A tryptophan on one of the target's strands is the most distinctive residue of this site, with a tyrosine-bearing loop and several lysines nearby. The target is an MmcQ/YjbR family DNA-binding protein from Hyphomicrobiales, and the binder a helical, 78-residue minibinder. All structures and outcomes here were computed, and none was checked by experiment.

Target: MDRAAFDALCDSLPATFMVVQWGDAHVWKVGDQTAKGKNKVFAMSTFWLGKDGGPDDPKNGQHGIVLKVAPMSFELLTQEAGIAQAPYMAKGQWIRVVEDNPLSDEDLSAYIREAHRIMAGGLTKKLQAELGLTDWVAGTA

Starting binder: MSLEEFAEQVKEEFEEQGVDIDFYALGVYEAYKANNGKSDKLYKIFKEYLKMFNDVSDEEVDKAYKAFRKAAEKVEAQ

Modelled complex:
Amino acid sequence: MDRAAFDALCDSLPATFMVVQWGDAHVWKVGDQTAKGKNKVFAMSTFWLGKDGGPDDPKNGQHGIVLKVAPMSFELLTQEAGIAQAPYMAKGQWIRVVEDNPLSDEDLSAYIREAHRIMAGGLTKKLQAELGLTDWVAGTA
Amino acid sequence: MSLEEFAEQVKEEFEEQGVDIDFYALGVYEAYKANNGKSDKLYKIFKEYLKMFNDVSDEEVDKAYKAFRKAAEKVEAQ
Repeated sequence: MDRAAFDALCDSLPATFMVVQWGDAHVWKVGDQTAKGKNKVFAMSTFWLGKDGGPDDPKNGQHGIVLKVAPMSFELLTQEAGIAQAPYMAKGQWIRVVEDNPLSDEDLSAYIREAHRIMAGGLTKKLQAELGLTDWVAGTA
Repeated sequence: MSLEEFAEQVKEEFEEQGVDIDFYALGVYEAYKANNGKSDKLYKIFKEYLKMFNDVSDEEVDKAYKAFRKAAEKVEAQ
């Protein structure tokens, strides 16, 4: 899944917005864009610079999608080639999926939708109701 | 100080102090380097970034910030 397809999917989800942050990452959030502390990151598109070579290393600029996953999914998915714990995520169940990975685009899309649901569940119940997210979040129980 | 050393030290300190939060070291590391010595600005950025990844109270943010500062001081002392 390339950045354009990732951005289109995230944009299709309820109450989402994107900022460019932490370099050139497309950081997708769910919640209230107008208020600090009322939105959560659920996924981002990143171009990881390789650390093994100099600035001319051909692995520089490798695209990857970072997303929140459930603990059981984290344990299973991080065993696959092209899927690892997200770089520099000191704590939490966040994975990075590179383009050469074993998931179909359909399966990866399902994980991205689940990441959105998990992080929407971290908003207050009042905010979930205001954004029309209540039934969406409850459907993951 | 490398981002990897920073991330590992923060992880260790969070475990030691009982801080159980999702922590994206890259975002905070860049803010730390840009704002070290301006503690009010760094705290506000840290709080904002922590709340982007977690459902936490201001008390939990304060606990995490103290642990984060201790970890950062340990890395700088090395």

Every substitution below was made in the binder, on the best design so far.

## Design 1: I21F/N54D

I21F/N54D was expected to weaken the complex greatly. Binder I21 had only grazed target K91, while N54 made a backbone hydrogen bond to target K40. The variant had no reliable pose, so its contacts could not explain the loss.

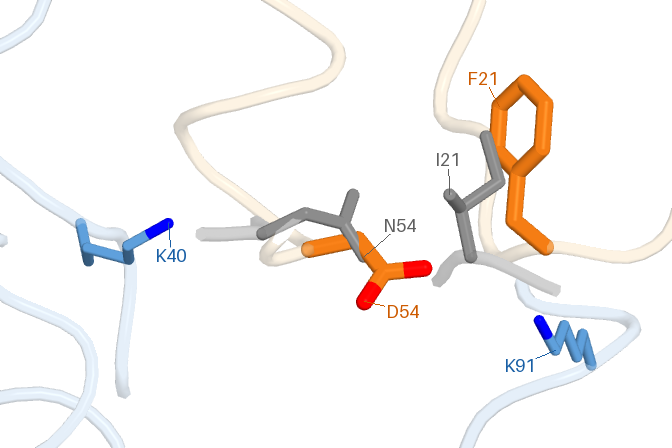
I21F/N54D near target K40 and K91, with old side chains gray, new ones orange and target residues blue. The close-ups each come from a single predicted structure, whose polar contacts are dashed; the discussion ignores those that don't recur across predictions.

## Design 2: V19Q/Y24V

V19Q/Y24V was a much weaker predicted binder than the starting design. Binder V19 had hardly reached target K91, but loop residue Y24 lay against target W22, M44 and M89. No trustworthy pose emerged, possibly because valine was too short to fill that hydrophobic space.

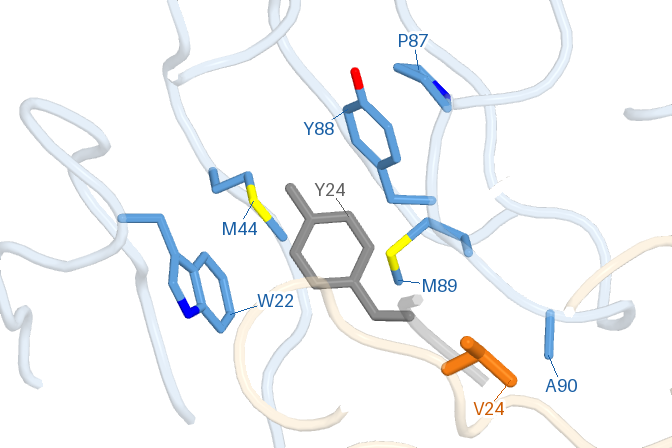
Y24V among target W22, M44, Y88 and M89.

## Design 3: A7L/F23M

With A7L/F23M, the complex was predicted to form far less readily. Binder A7 had brushed target A90, and F23 had rested on it while pairing backbones with target A90 and K91. The variant could not be placed confidently. Leucine may have crowded the site, or methionine loosened the loop.

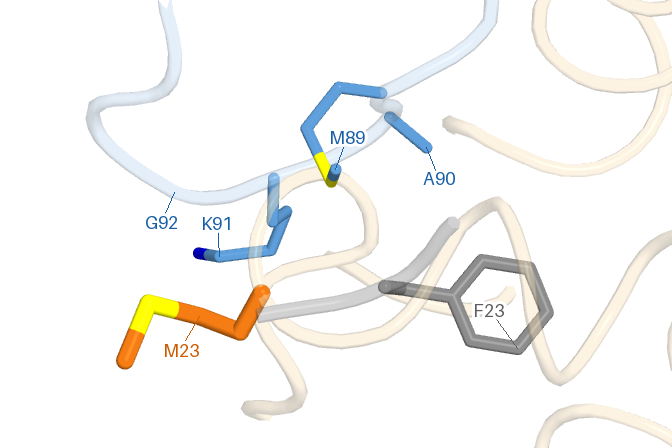
F23M, laid onto the earlier pose, beside target M89 through G92.

## Design 4: L3W/Y49F

L3W/Y49F was expected to weaken the complex. Binder W3 kept leucine's contact with target Y88, reached P87 and made a backbone hydrogen bond to target D52. F49 stayed on target W22 but lacked the hydroxyl that had bonded to target Q21. Binder F23, Y24 and A25 also lost packing, which may have outweighed the gains.

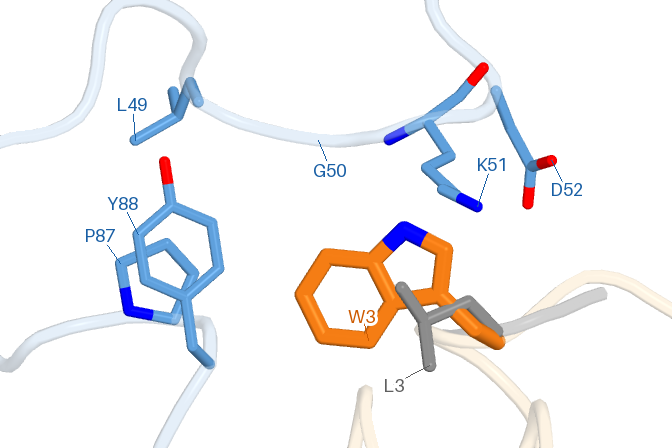
L3W near target D52, P87 and Y88.

## Design 5: D22S/K51R

As a variant of the starting design, D22S/K51R bound far more weakly in the prediction. Binder R51 kept the backbone bond to target K40. Short, neutral S22, however, lost aspartate's salt bridge to target K68 and hydrogen bond to W94. The pose shifted and binder F23 lost its backbone pairing, suggesting that D22 had anchored the loop.

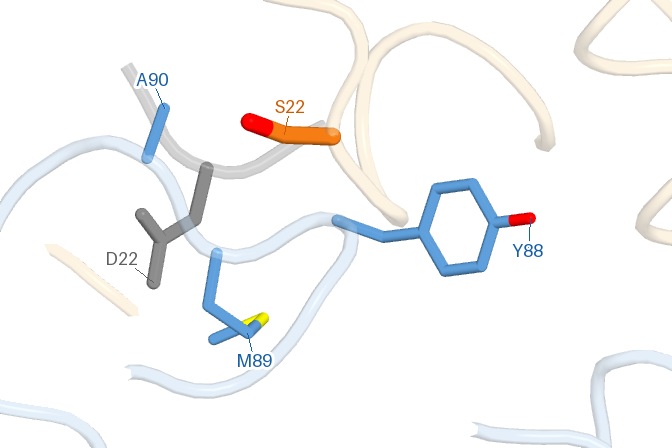
D22S near target Y88, M89 and A90, with the old binder laid onto the new pose.

## Design 6: K11E/E60Q

With K11E/E60Q, the modelled complex formed about as readily as before. Binder K11 had skimmed target A90, E11 made no lasting contact, and position 60 had none either way. Binder E4 gained a hydrogen bond to target Y88, but the starting design remained the best so far.

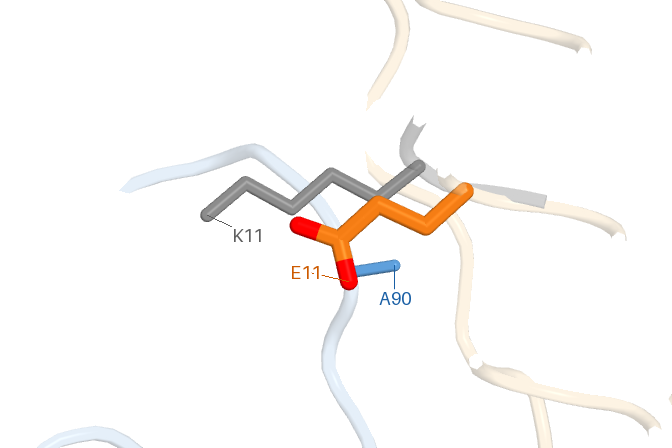
K11E beside target A90.

## Design 7: D22N/E48I

D22N/E48I was expected to weaken the complex severely. Binder D22 had paired with target K68 and E48 had leaned on target K36, so both substitutions removed an acid beside a lysine. No dependable pose remained, though lost charge complementarity was a plausible cause.

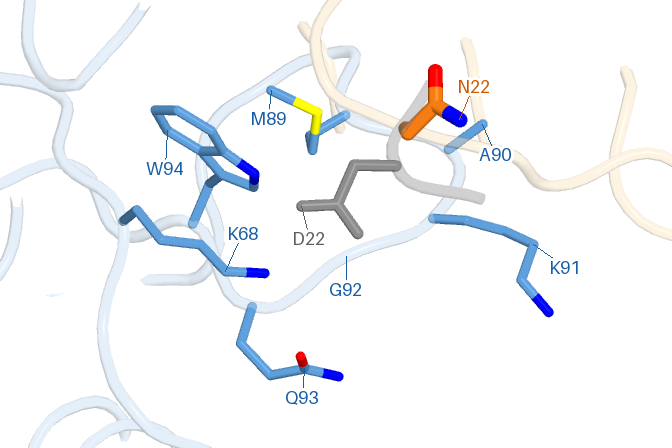
D22N, laid onto the earlier pose, near target K68, G92 and W94.

## Design 8: E4D/K11E

E4D/K11E was a stronger predicted binder and became the best design so far. On the binder's first helix, D4 hydrogen-bonded to target Y88 where E4 had simply packed, and E11 settled against target A90. Binder D22 lost contact with target G92, and F23 its backbone bond to target K91. Since K11E had brought no gain alongside E60Q, the shorter acid at position 4 seemed the likelier contributor.

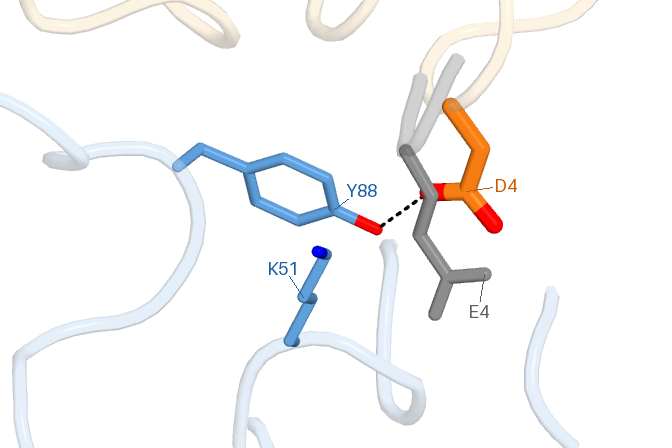
E4D beside target K51 and Y88.

## Design 9: L26P/M52A

Once L26P/M52A was added, the complex was predicted to form much less readily. Binder L26 had contacted target W22, W48 and Y88, whereas proline kept only Y88 and may have strained the second helix. A52 retained the backbone bond to target V41 but lost methionine's packing on W22, K29 and V41. Both substitutions thus stripped cover from the tryptophan.

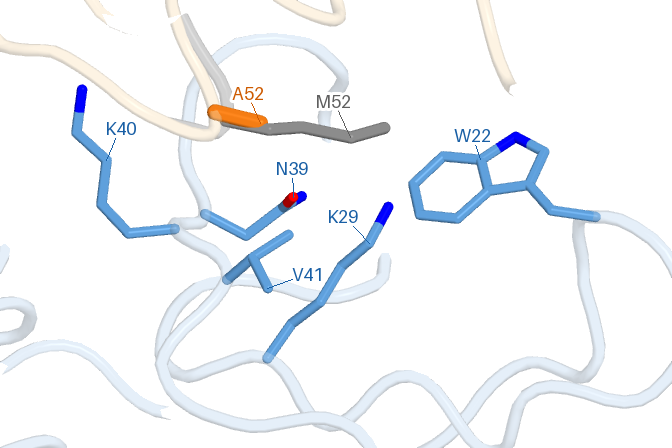
M52A facing target W22, K29 and V41.

## Design 10: K44E/R69V

K44E/R69V was expected to weaken the complex. Neither binder position touched the target consistently before or after, so contacts offered no explanation. Removing positive charges might have affected the binder's own helices.

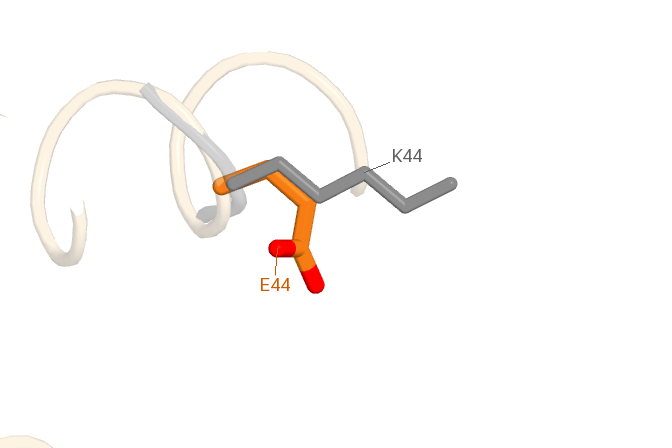
K44E, with no target residue close enough to draw.

## Design 11: L3D/Y49H

Against the best design so far, L3D/Y49H was a far weaker predicted binder. Binder D3 still met target Y88, but put a charge where leucine had offered a hydrophobic surface. H49 stayed on target W22 without tyrosine's hydrogen bonds to Q21 and W22, probably for lack of reach. Binder A25 and M52 also lost packing.

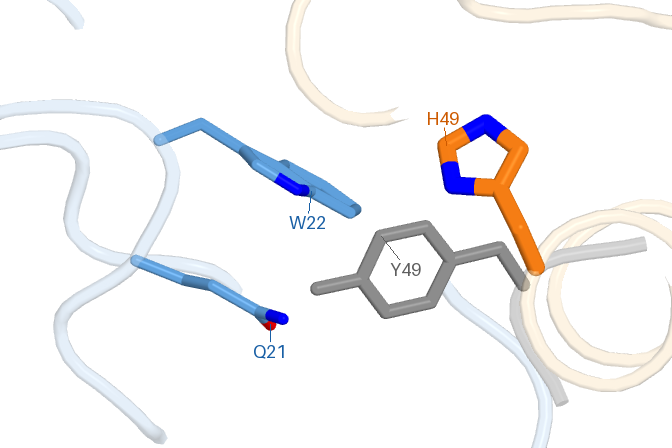
Y49H beside target Q21 and W22.

## Design 12: D4K/Y49F

With D4K/Y49F, the modelled complex formed far less readily. Binder K4 traded the hydrogen bond to target Y88 for a salt bridge with target D52. F49 lost tyrosine's hydrogen bonds and scarcely met target W22, while binder L26 slipped off Y88. The new ion pair apparently could not make up for these losses.

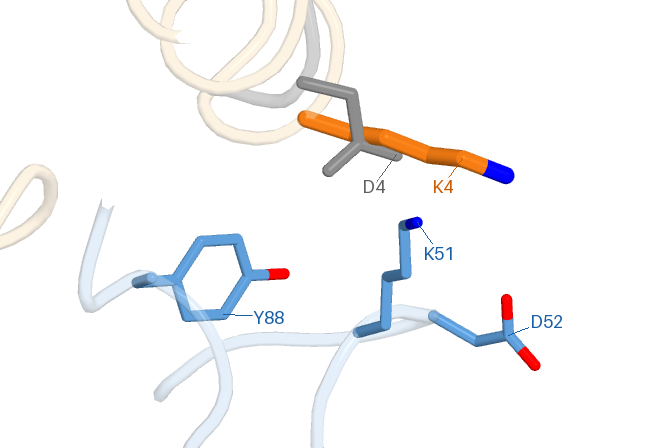
D4K near target K51, D52 and Y88.

## Design 13: N54Y/D55I

N54Y/D55I was expected to weaken the complex sharply. Binder N54 had made its backbone bond to target K40, with D55 lightly touching target K40 and G122. The variant's pose was too uncertain to interpret, although bulky side chains may have suited this polar loop poorly.

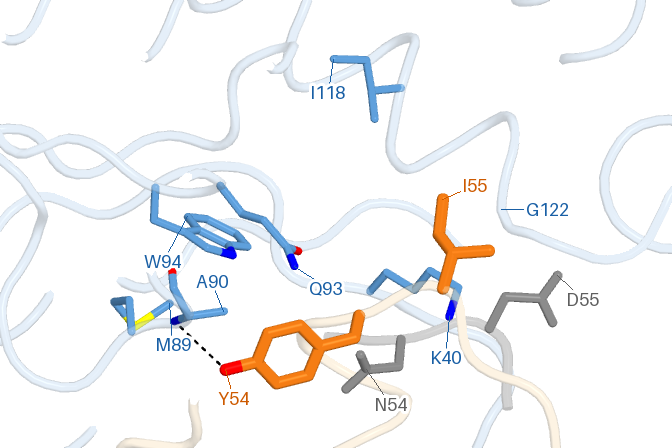
N54Y/D55I near target K40, W94 and G122.

## Design 14: L26Q/E48R

L26Q/E48R was a much poorer binder in the prediction. Polar Q26 made only glancing contacts where the binder's leucine had nestled against target W22, W48 and Y88. Binder R48 put a positive charge next to target K36, where glutamate had been. Either lost packing or repulsion could have been responsible.

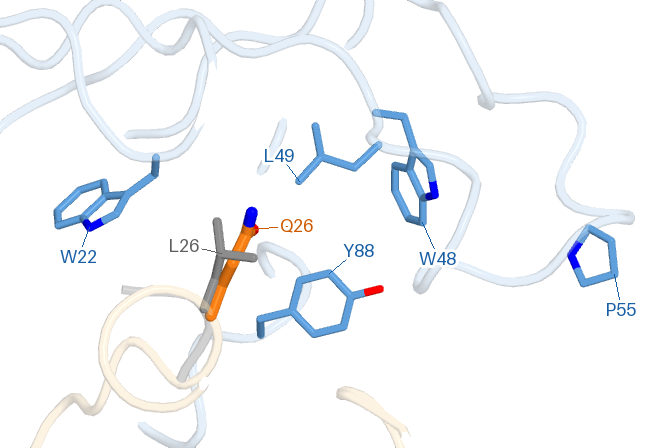
L26Q among target W22, W48 and Y88.

## Design 15: D4E/R69L

After D4E/R69L, the complex was predicted to form less readily. Binder E4 still hydrogen-bonded to target Y88, but L26 lost its packing there, and position 69 stayed out of contact. The longer acid may have seated the binder less well, though replacing R69 had also accompanied a decline in design 10.

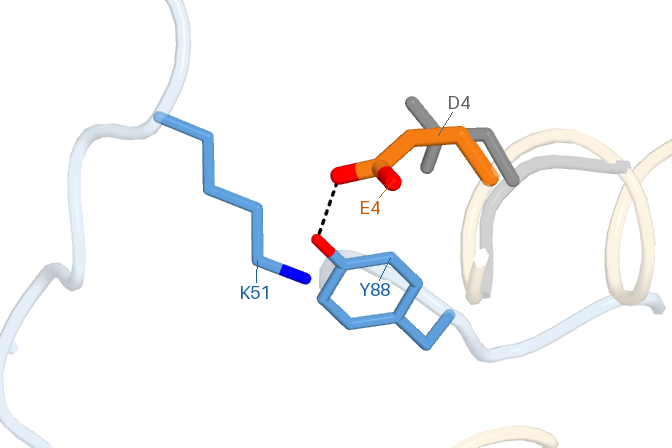
D4E beside target K51 and Y88.

## Design 16: G27A/M52Y

G27A/M52Y was expected to strengthen the complex, and both substitutions were kept. Binder A27 set a methyl group against target W22, which glycine had hardly reached. Y52 preserved methionine's packing on target W22, K29 and V41 and its backbone bond, while adding a hydrogen bond to K29. Binder Y49 lost its bond to target Q21. Either substitution, or both, could have supplied the gain.

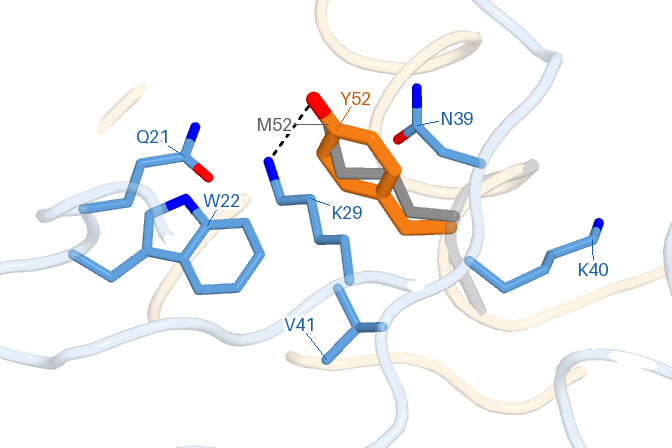
M52Y beside target W22, K29 and V41.

## What the target wants

The best design overall carried E4D/K11E/G27A/M52Y. It was predicted to bind far better than the start, with a confidently modelled interface.

Final binder: MSLDEFAEQVEEEFEEQGVDIDFYALAVYEAYKANNGKSDKLYKIFKEYLKYFNDVSDEEVDKAYKAFRKAAEKVEAQ

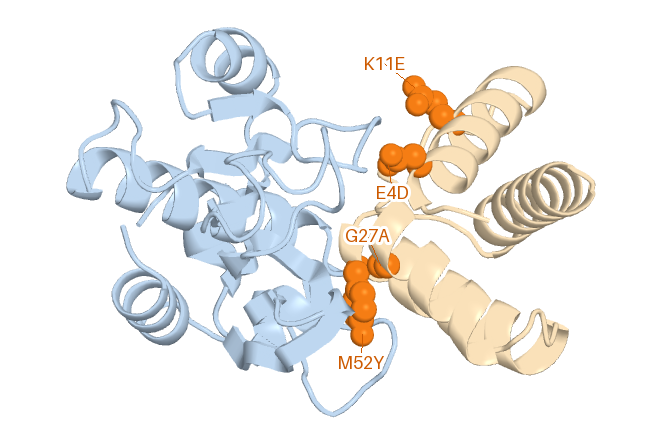
The final complex, with the target pale blue, the binder pale orange and the substituted side chains as orange spheres.

Because substitutions came in pairs, individual preferences remained inferences. Above all, the predictions favored enclosing target W22, using binder aromatics at 24, 49, 52 and 53, leucine at 26 and alanine at 27. Tyrosine suited 49 and 52, where it could both pack and hydrogen-bond, to target W22 and K29 respectively.

Around target Y88, they favored binder leucine at 3 and aspartate at 4, despite nearby target D52, with E11 against target A90. Binder D22 supplied the acid for target K68. Backbone bonds from binder A25 to target Y88, and from binder 51, 52 and 54 to target K40 and V41, completed the interface.

The predictions disfavored designs that shrank the hydrophobic side chains around target W22, neutralized binder D22, put a positive charge beside target K36, or altered binder F23 or N54. Even binder K44 and R69, away from the interface, could not be assumed free to change.